# Designing a minibinder for a Bacteroidota glycosyltransferase 2-like protein

The target is a glycosyltransferase 2-like domain-containing protein from Bacteroidota.

Target sequence: MNKPTVSNITTSLIISTYNRSDALELCVKSVLRQSFLPDEIIIADDGSKEDTRKLIHQLAVSSVVPIIHVWHEDLGFRLASIRNRAIAKASKEYIIQIDGDIVLHKDFVKDHIRFAQKGSFVTGSRVLIKEALTKKC

Starting binder: QYFVRTYKIRFTDLLFDVELTKDEDDNIISVVLLVIDEDGNEEEVEIEASELEGYSDTLLDVIEETAERFNQ

Folding the sequences together gives this model.
């Protein structure tokens, strides 16, 4: 029995963060509670201190989804650079980018995949979506 | 001795100001949420200490429940 086409798109979810480990924990856990899980999580970390690295490691150990930590030295605000490095690590068909101070509604990933498939956009191209969670339908 | 941390989290069109109070051993003693919508309406939600086992999961549940009340 075939599932809807939504289940066939692989996704990389990129989360940007800097020294906000309390918010990051909520963000990552909301990803892990998604009705349709991403295939990998990539943390684009703009030079956070050790407590953030420890948190990410702890989450990765218990996570059913791979969590990849992409970090560089804190040499000031260089968010675009670390995001580009995270994109280079992304190995899946569909890329979603979010800030690490956002909690996702339960169907966030599912809705993004449905949108991509509804438009027949699955061509192997990466799609960058900066999501503000201001409105849900 | 207690340490207070504050941070912001967004869910849908709501902003949550989270105030954590921790002891010296990094145990969470209390959590207070101030919820603010786009129109500036506010609600304060306090989480009882007995509900703080599994802190992050409990906080996610409270955030989602609070958002449901705001959208009624």
């Amino acid at each position: 029995m075939n599932k809807p086409t939504v289940s066939n798109i692989t996704t990389s979810l990129i989360i940007s963060t800097y020294n906000r480990s309390d918010a990051l924990e909520l963000c990552v856990k909301s990803v892990l509670r998604q009705s349709f899980l991403p295939d990998e999580i990539i943390i684009a970390d703009d030079g956070s201190k050790e407590d953030t690295r420890k948190l990410i490691h702890q989450l990765a150990v218990s996570s059913v989804v791979p969590i990849i930590h992409v970090w560089h030295e804190d040499l000031g605000f260089r968010l675009a650079s670390i995001r580009n490095r995270a994109i280079a690590k992304a190995s899946k068909e569909y890329i979603i980018q979010i800030d690490g101070d956002i909690v996702l509604h339960k169907d966030f990933v599912k809705d993004h995949i449905r949108f991509a498939q509804k438009g027949s956009f699955v061509t192997g191209s990466r799609v960058l979506i900066k999501e503000a969670l201001t409105k849900k339908c | 001795q207690y340490f207070v941390r504050t941070y912001k989290i967004r869910f849908t069109d709501l902003l949550f100001d989270v105030e954590l109070t921790k002891d010296e051993d990094d145990n969470i003693i209390s959590v207070v949420l101030l919820v603010i919508d786009e129109d500036g309406n506010e609600e304060e939600v306090e989480i009882e200490a007995s509900e703080l086992e599994g802190y992050s999961d409990t906080l996610l549940d409270v955030i989602e429940e609070t958002a449901e009340r705001f959208n009624q």

All structures and effects on binding described here come from computational prediction, not from laboratory measurement.

## F11→M

The binder's F11, on its first strand, rests against target V103, L104 and H105. Can a flexible methionine stand in for the ring?

The replacement is predicted to weaken binding greatly. M11 keeps V103 and L104 but loses H105, the binder moves, and its I9 lets go of target A23, D101 and I102. The broad ring probably helps seat the whole strand.

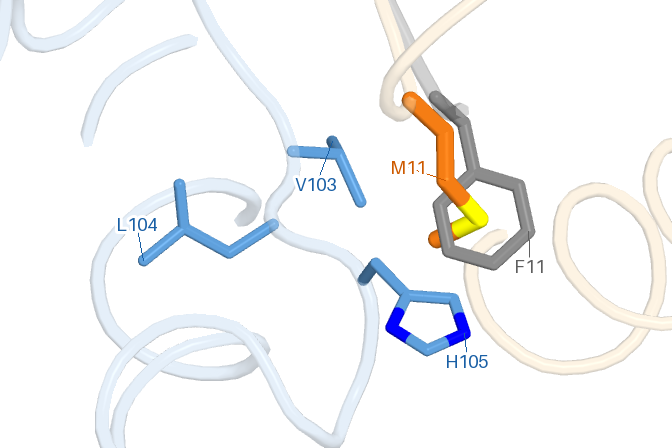
F11→M by target V103, L104 and H105, with the old binder overlaid on the new pose; in close-ups, old side chains are gray, new ones orange and target residues blue. Dashes in these pictures mark polar contacts in a single prediction; some don't hold up in repeat predictions, and the text doesn't count them.

## D13→E and E64→Q

Binder loop residue D13 grazes target T134, while E64, on the helix, forms a salt bridge with target R33. What if the first is lengthened and the second neutralized?

Predicted affinity falls sharply. E13 finds no lasting partner, and Q64 hydrogen-bonds to R33 and the backbone of target L104. The binder settles differently, its D57 pairing with R33 and its L60 leaving target L26. Lost charge and packing may outweigh the new bonds.

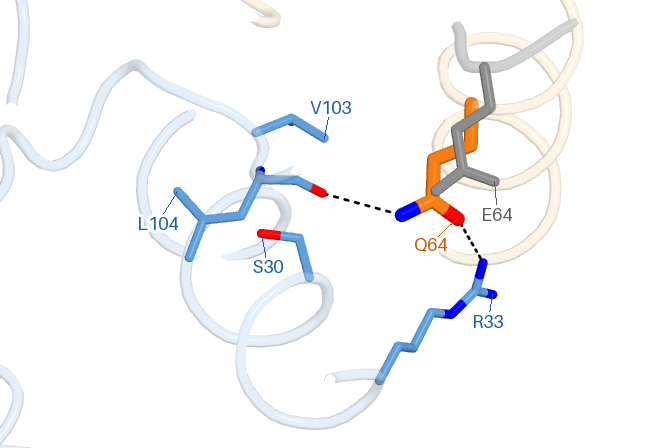
E64→Q near target S30, R33, V103 and L104.

## L59→F

On the binder's helix, L59 leans on target L26. Is there room for a larger hydrophobic group?

This candidate is a far poorer predicted binder and cannot be placed reliably on the target. A rigid ring may be too bulky for the space beside L26.

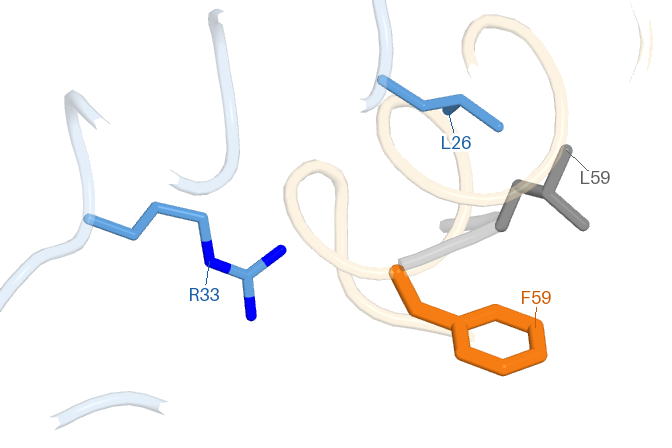
L59→F, overlaid on the earlier pose, with target L26 and R33.

## L20→W and L60→I

Binder L20, on the second strand, brushes target D22. The helix's L60 nestles among target L26, K29, S30, R33 and V103. How do tryptophan and isoleucine fare there?

The pair is predicted to be strongly deleterious, with no dependable binding arrangement. Tryptophan adds bulk, and isoleucine branches close to the backbone, which suits a helix less well. Either could be responsible.

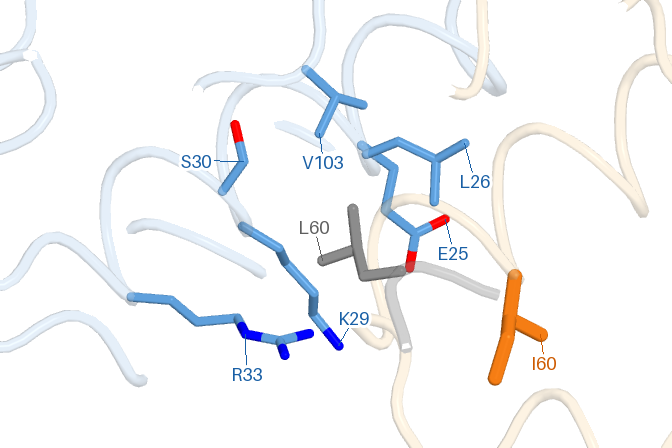
L60→I, overlaid on the earlier pose, among target L26, K29, S30, R33 and V103.

## F11→S, K22→F, D61→N and E64→L

Binder F11 covers target V103 to H105, binder K22 has no regular partner, and binder D61 and E64 both pair with target R33. What follows from replacing all four?

The candidate is predicted to bind much worse, and its position is uncertain. Losing the ring and both negative charges plausibly undermines strand and helix at once.

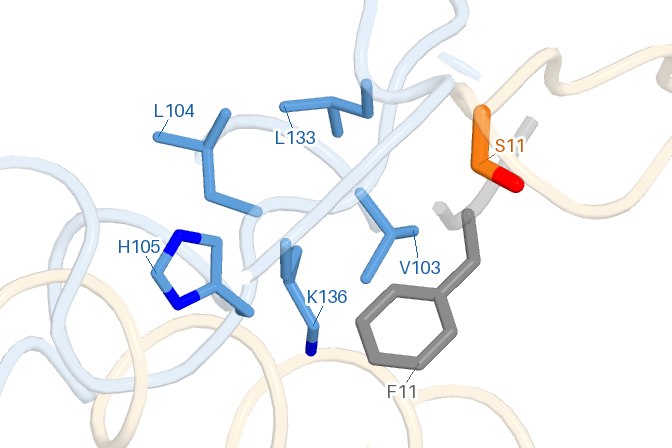
F11→S, overlaid on the earlier pose, near target V103, L104 and H105.

## E38→A and L60→Q

The binder's E38 lies in a loop without a persistent target contact, whereas L60 reaches both the target's helix and V103. Does this pair help?

Predicted affinity drops steeply. A38 remains unengaged, and Q60 keeps only target S30 and R33, giving up L26, K29 and V103. Binder R10 gains salt bridges to target D99 and D101, but these apparently cannot offset a polar amide in a hydrophobic site.

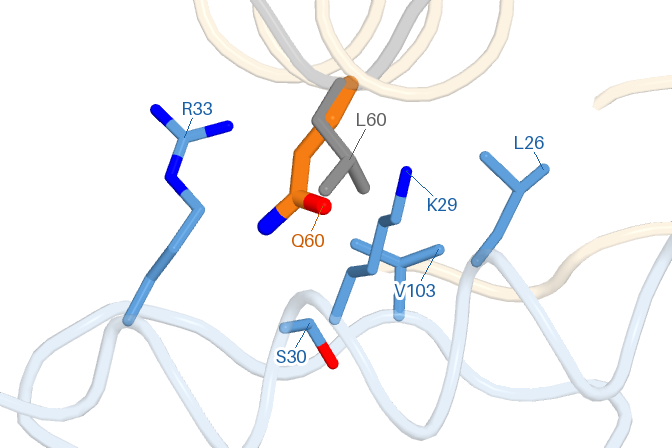
L60→Q among target L26, K29, S30, R33 and V103.

## K8→R

On the binder's first strand, K8 only skims target A23 and D101. Can exchanging one positive residue for another matter?

The replacement is predicted to strengthen binding, and this candidate becomes the current lead. R8 makes the same faint contacts, while binder I9 loses target I102, so the contacts do not explain the gain.

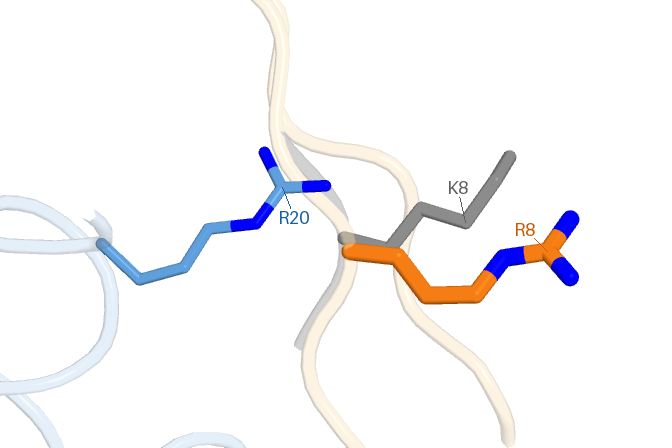
K8→R near target R20.

## Y7→I, R8→K, R10→I and D57→E

Binder Y7 lies across target D22, A23 and L26, and R8 grazes A23 and D101. Binder R10 touches target I102 and pairs its backbone with D101 and V103, while D57 bridges to target K29. What do these four replacements do?

Together they are predicted to weaken binding severely. The binder repositions, I7 no longer reaches L26, and K8 brushes target R20 and D101. I10 keeps the backbone bonds without the I102 contact, and E57 keeps its bridge. Reduced packing along the strand is a likely contributor.

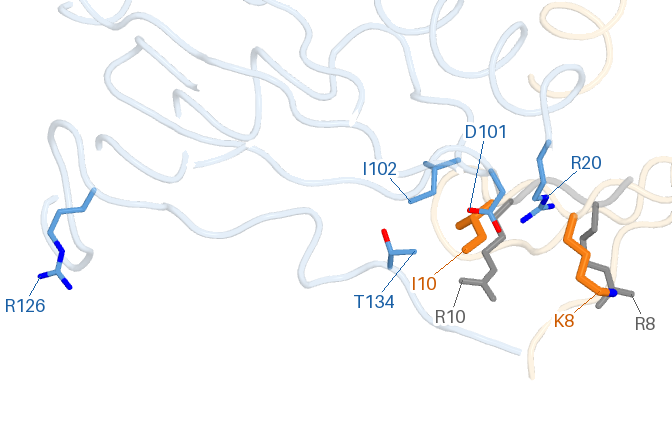
R10→I and R8→K near target R20, D101 and I102.

## R8→S

Given that binder R8 meets target A23 and D101 so lightly, will a small serine do?

It yields a much poorer predicted binder, with no trustworthy placement. Arginine's charge may complement the nearby acidic residues, although lysine's lesser showing suggests that charge is not everything.

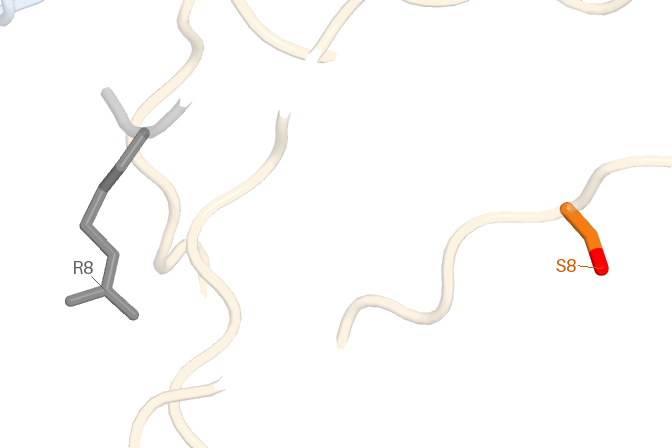
R8→S, overlaid on the earlier pose, with no target residue close enough to draw.

## E38→S

Binder E38 makes no sustained contact from its loop. What does serine change?

The replacement is predicted to be about neutral and is not kept. S38 is equally unengaged. This tolerance suggests that L60→Q caused the earlier loss with E38→A, though alanine is never tested alone.

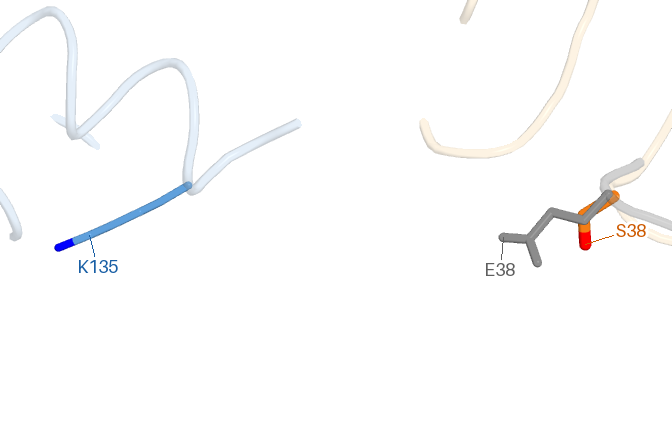
E38→S near target K135.

## Y7→F, S30→R, V45→I and S56→V

Binder Y7 covers target D22, A23 and L26, and binder S56, on the helix, touches and hydrogen-bonds to target E25 and K29. The binder's own S30 and V45, on its third and fourth strands, have no regular target partners. How does this combination fare?

It is a better predicted binder, and all four replacements pass into the current lead. F7 keeps tyrosine's contacts, suggesting that the hydroxyl is dispensable. V56 loses the hydrogen bonds but still lies against E25 and K29, perhaps suiting their carbon stems. R30 and I45 stay unengaged, and binder D57 gains a backbone hydrogen bond to target R33. No single replacement can be credited.

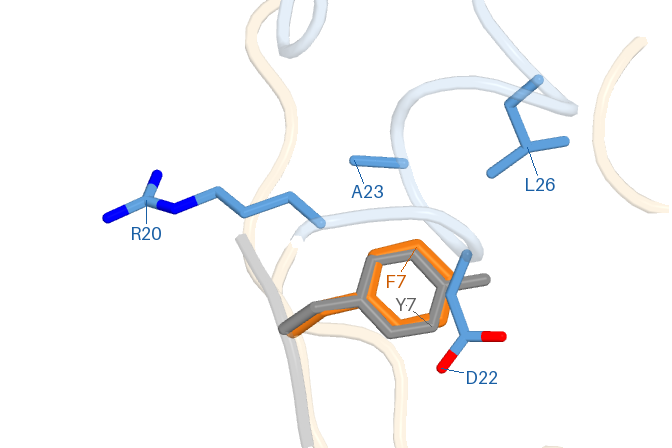
Y7→F with target R20, D22, A23 and L26.

## F7→K, R8→K, R10→I and V56→S

In the current lead, F7 and V56 rest on the target's helix, and R8 skims A23 and D101. Alongside its backbone bonds, R10 now forms salt bridges with target D99, D101 and E131. What happens when all four change?

Predicted affinity plunges, and the complex cannot be modelled with confidence. Lysine puts a charge where a ring met target L26, and isoleucine cannot pair with acids. Both are plausible costs, as is giving up R8.

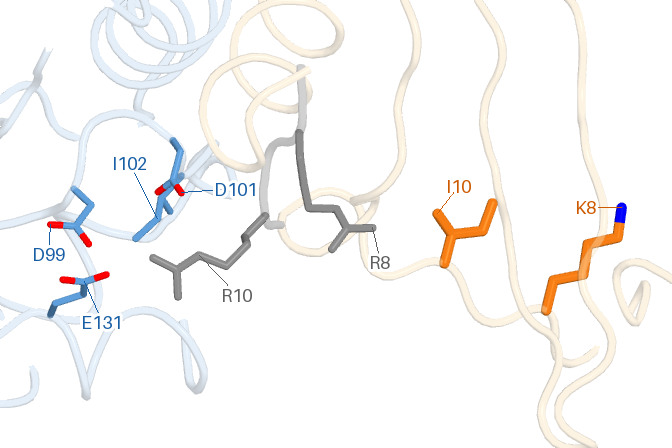
R10→I and R8→K, overlaid on the earlier pose, near target D99, D101, I102 and E131.

## R5→K, R8→E, D13→E and D61→E

Binder R5 bridges to target D22, and binder D61 to target R33. R8 and D13 make only glancing contacts, the latter with target K135. What comes of three charge-preserving replacements and one reversal?

The set is predicted to be highly deleterious. K5 keeps its bridge and E8 makes a backbone hydrogen bond to target R20, but E13 has no partner and E61 hardly meets R33. As the binder shifts, its L60 loses target S30. Repulsion between E8 and target D101 may add to the cost of the lost bridge.

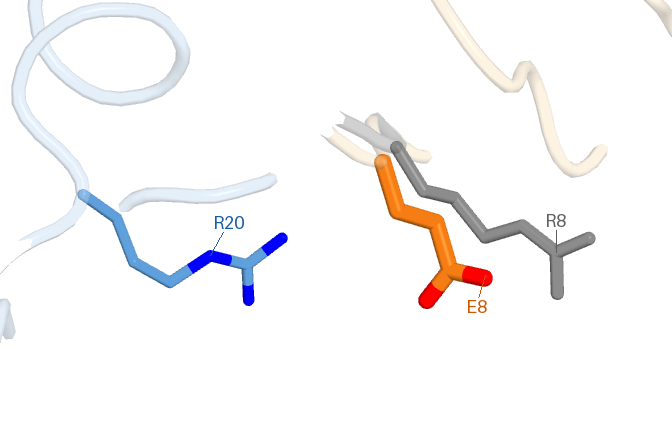
R8→E near target R20.

## R5→I, F7→N, F11→L and L60→D

Binder R5 pairs with target D22, while F7, F11 and L60 cover the surface around target L26 and V103. Can different side chains do this work?

The candidate is predicted to bind far worse, with no credible docked structure. A salt bridge and both rings are gone, and aspartate would be costly to bury at position 60. Their separate effects are unknown.

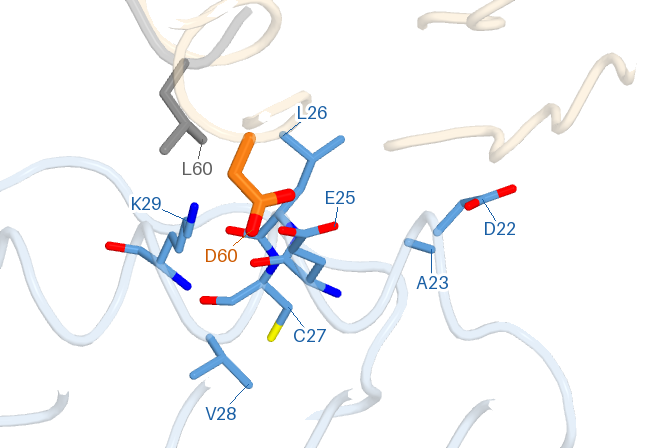
L60→D, overlaid on the earlier pose, near target E25, L26 and K29.

## R10→S, F11→M, D57→E and L59→M

On the binder's strand, R10 engages the target's acidic cluster and F11 covers V103 to H105. On its helix, D57 bonds to target R33 and L59 meets L26. Does changing both regions pay off?

The replacements are predicted to weaken binding markedly, leaving the placement unresolved. F11→M is already costly alone, and serine cannot make R10's salt bridges, so the result says little about the helix replacements.

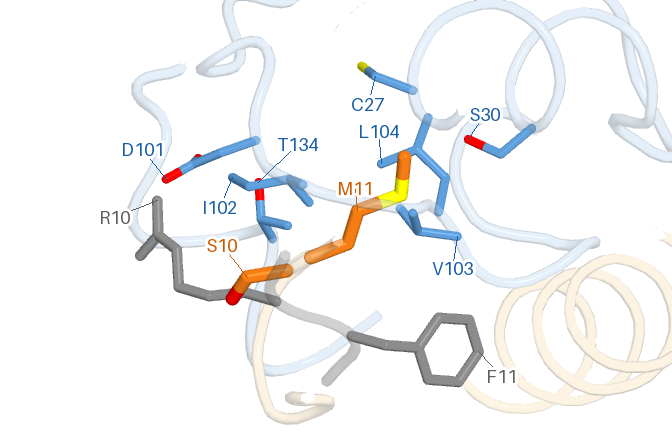
F11→M and R10→S, overlaid on the earlier pose, near target D101, I102, V103 and L104.

## F7→Y, R10→K, F11→L and L60→V

Binder F7, F11 and L60 supply packing around target L26 and V103, and R10 pairs with target D99, D101 and E131. Are close chemical relatives interchangeable here?

Predicted affinity falls a long way, and no reliable complex emerges. Tyrosine serves at position 7 in earlier leads, so suspicion rests more on the smaller L11 and V60, and on lysine's narrower range of hydrogen bonds.

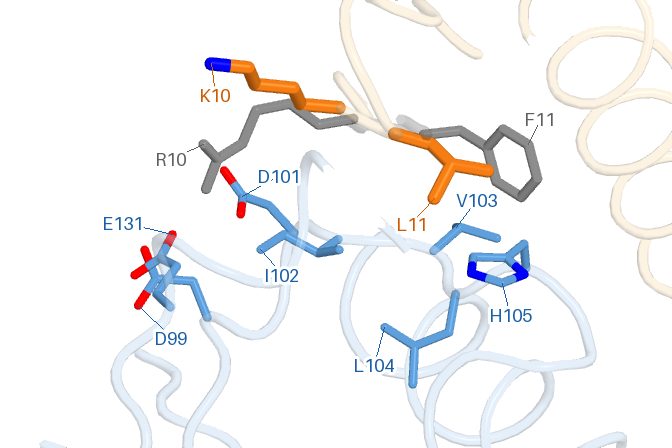
R10→K and F11→L, overlaid on the earlier pose, near target D99, D101, V103 and H105.

## R10→Y, D57→N, L59→I and L60→N

Binder R10 bridges to the target's acids, D57 bonds to target R33, and L59 and L60 share target L26. What does this set offer in their place?

It gives a far poorer predicted binder. Y10 keeps the backbone bonds and lies against target D101, but the salt bridges vanish. N57 disengages, I59 retains L26, and N60 only brushes leucine's former partners. Binder I9 gains target L26 and binder K22 bridges to target D22, apparently too little compensation.

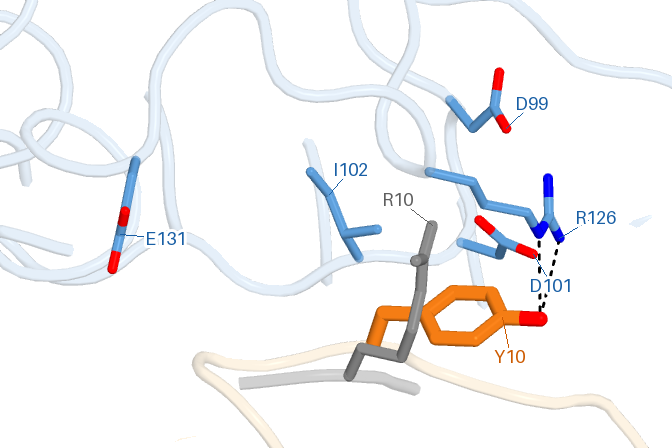
R10→Y with target D99, D101, I102 and E131.

## L59→N and E64→L

The binder's helix meets target L26 through L59 and target R33 through E64. What if the hydrophobic position turns polar and the charged one hydrophobic?

The exchange is predicted to be very deleterious, and the binding geometry is uncertain. Each new residue probably mismatches its partner, with an amide facing leucine and a hydrocarbon facing arginine's charge.

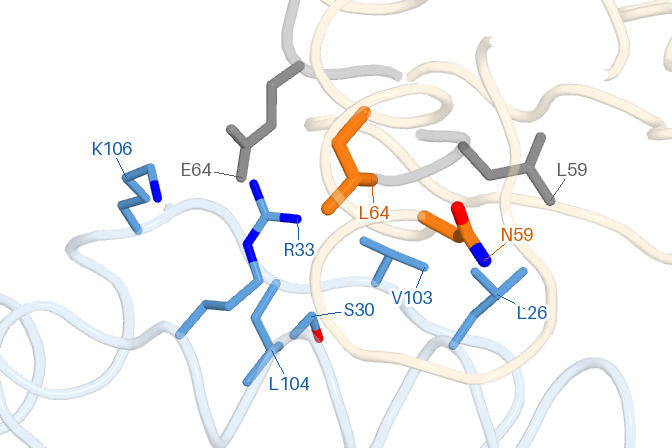
E64→L and L59→N, overlaid on the earlier pose, near target L26 and R33.

## T12→M and L59→M

Binder T12, in the loop after the first strand, touches target C137, and L59 sits against target L26. How do two methionines fare?

The candidate is predicted to bind better and becomes the current lead. M12 leaves C137 and grazes target H105, while M59 keeps L26. Flexible methionine may fit where phenylalanine seemingly cannot, but the contacts reveal no clear cause, and neither replacement is tested alone.

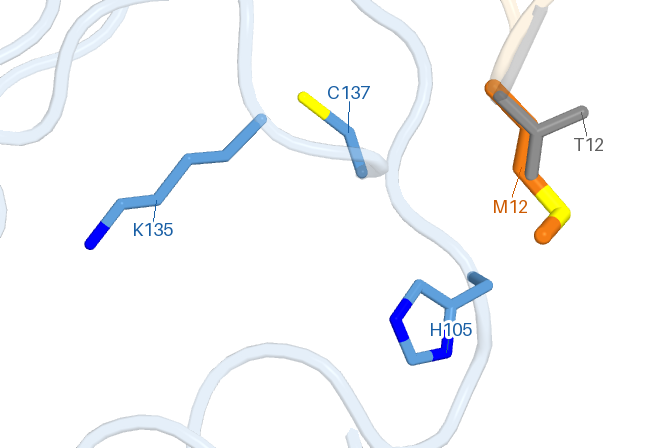
T12→M near target H105, K135 and C137.

## What this target wants from a binder

That last candidate is the best overall, carrying Y7→F, K8→R, T12→M, S30→R, V45→I, S56→V and L59→M. It is a far better predicted binder than the start, with a confidently modelled interface.

Final binder: QYFVRTFRIRFMDLLFDVELTKDEDDNIIRVVLLVIDEDGNEEEIEIEASELEGYVDTMLDVIEETAERFNQ

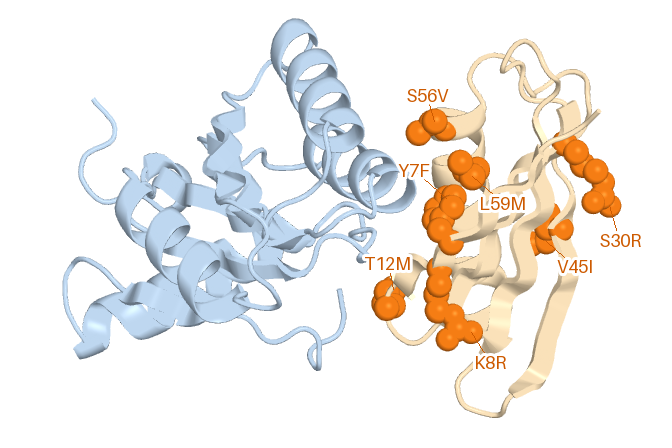
The final complex, with the target pale blue, the binder pale orange and side chains that differ from the start as orange spheres.

The predictions favor a binder strand whose backbone pairs with target D101 and V103 at position 10, with arginine there to reach D99 and D101. Around it they favor phenylalanine at 11 against target V103 to H105, and an aromatic ring at 7 over D22, A23 and L26. Binder I9, unchanged throughout, adds packing, and R5 pairs with target D22. Arginine is preferred at 8 despite its faint contacts.

On the binder's helix, they favor leucine at 60, between target L26 and V103, and leucine or methionine at 59. Valine at 56 is compatible with target E25 and K29, and acidic D61 and E64 complement target R33.

The predictions most clearly disfavor methionine at 11, phenylalanine at 59 and serine at 8, each tested alone. Combined replacements also argue against polar or smaller residues at 60, losing arginine at 10, and neutralizing the acids facing target R33.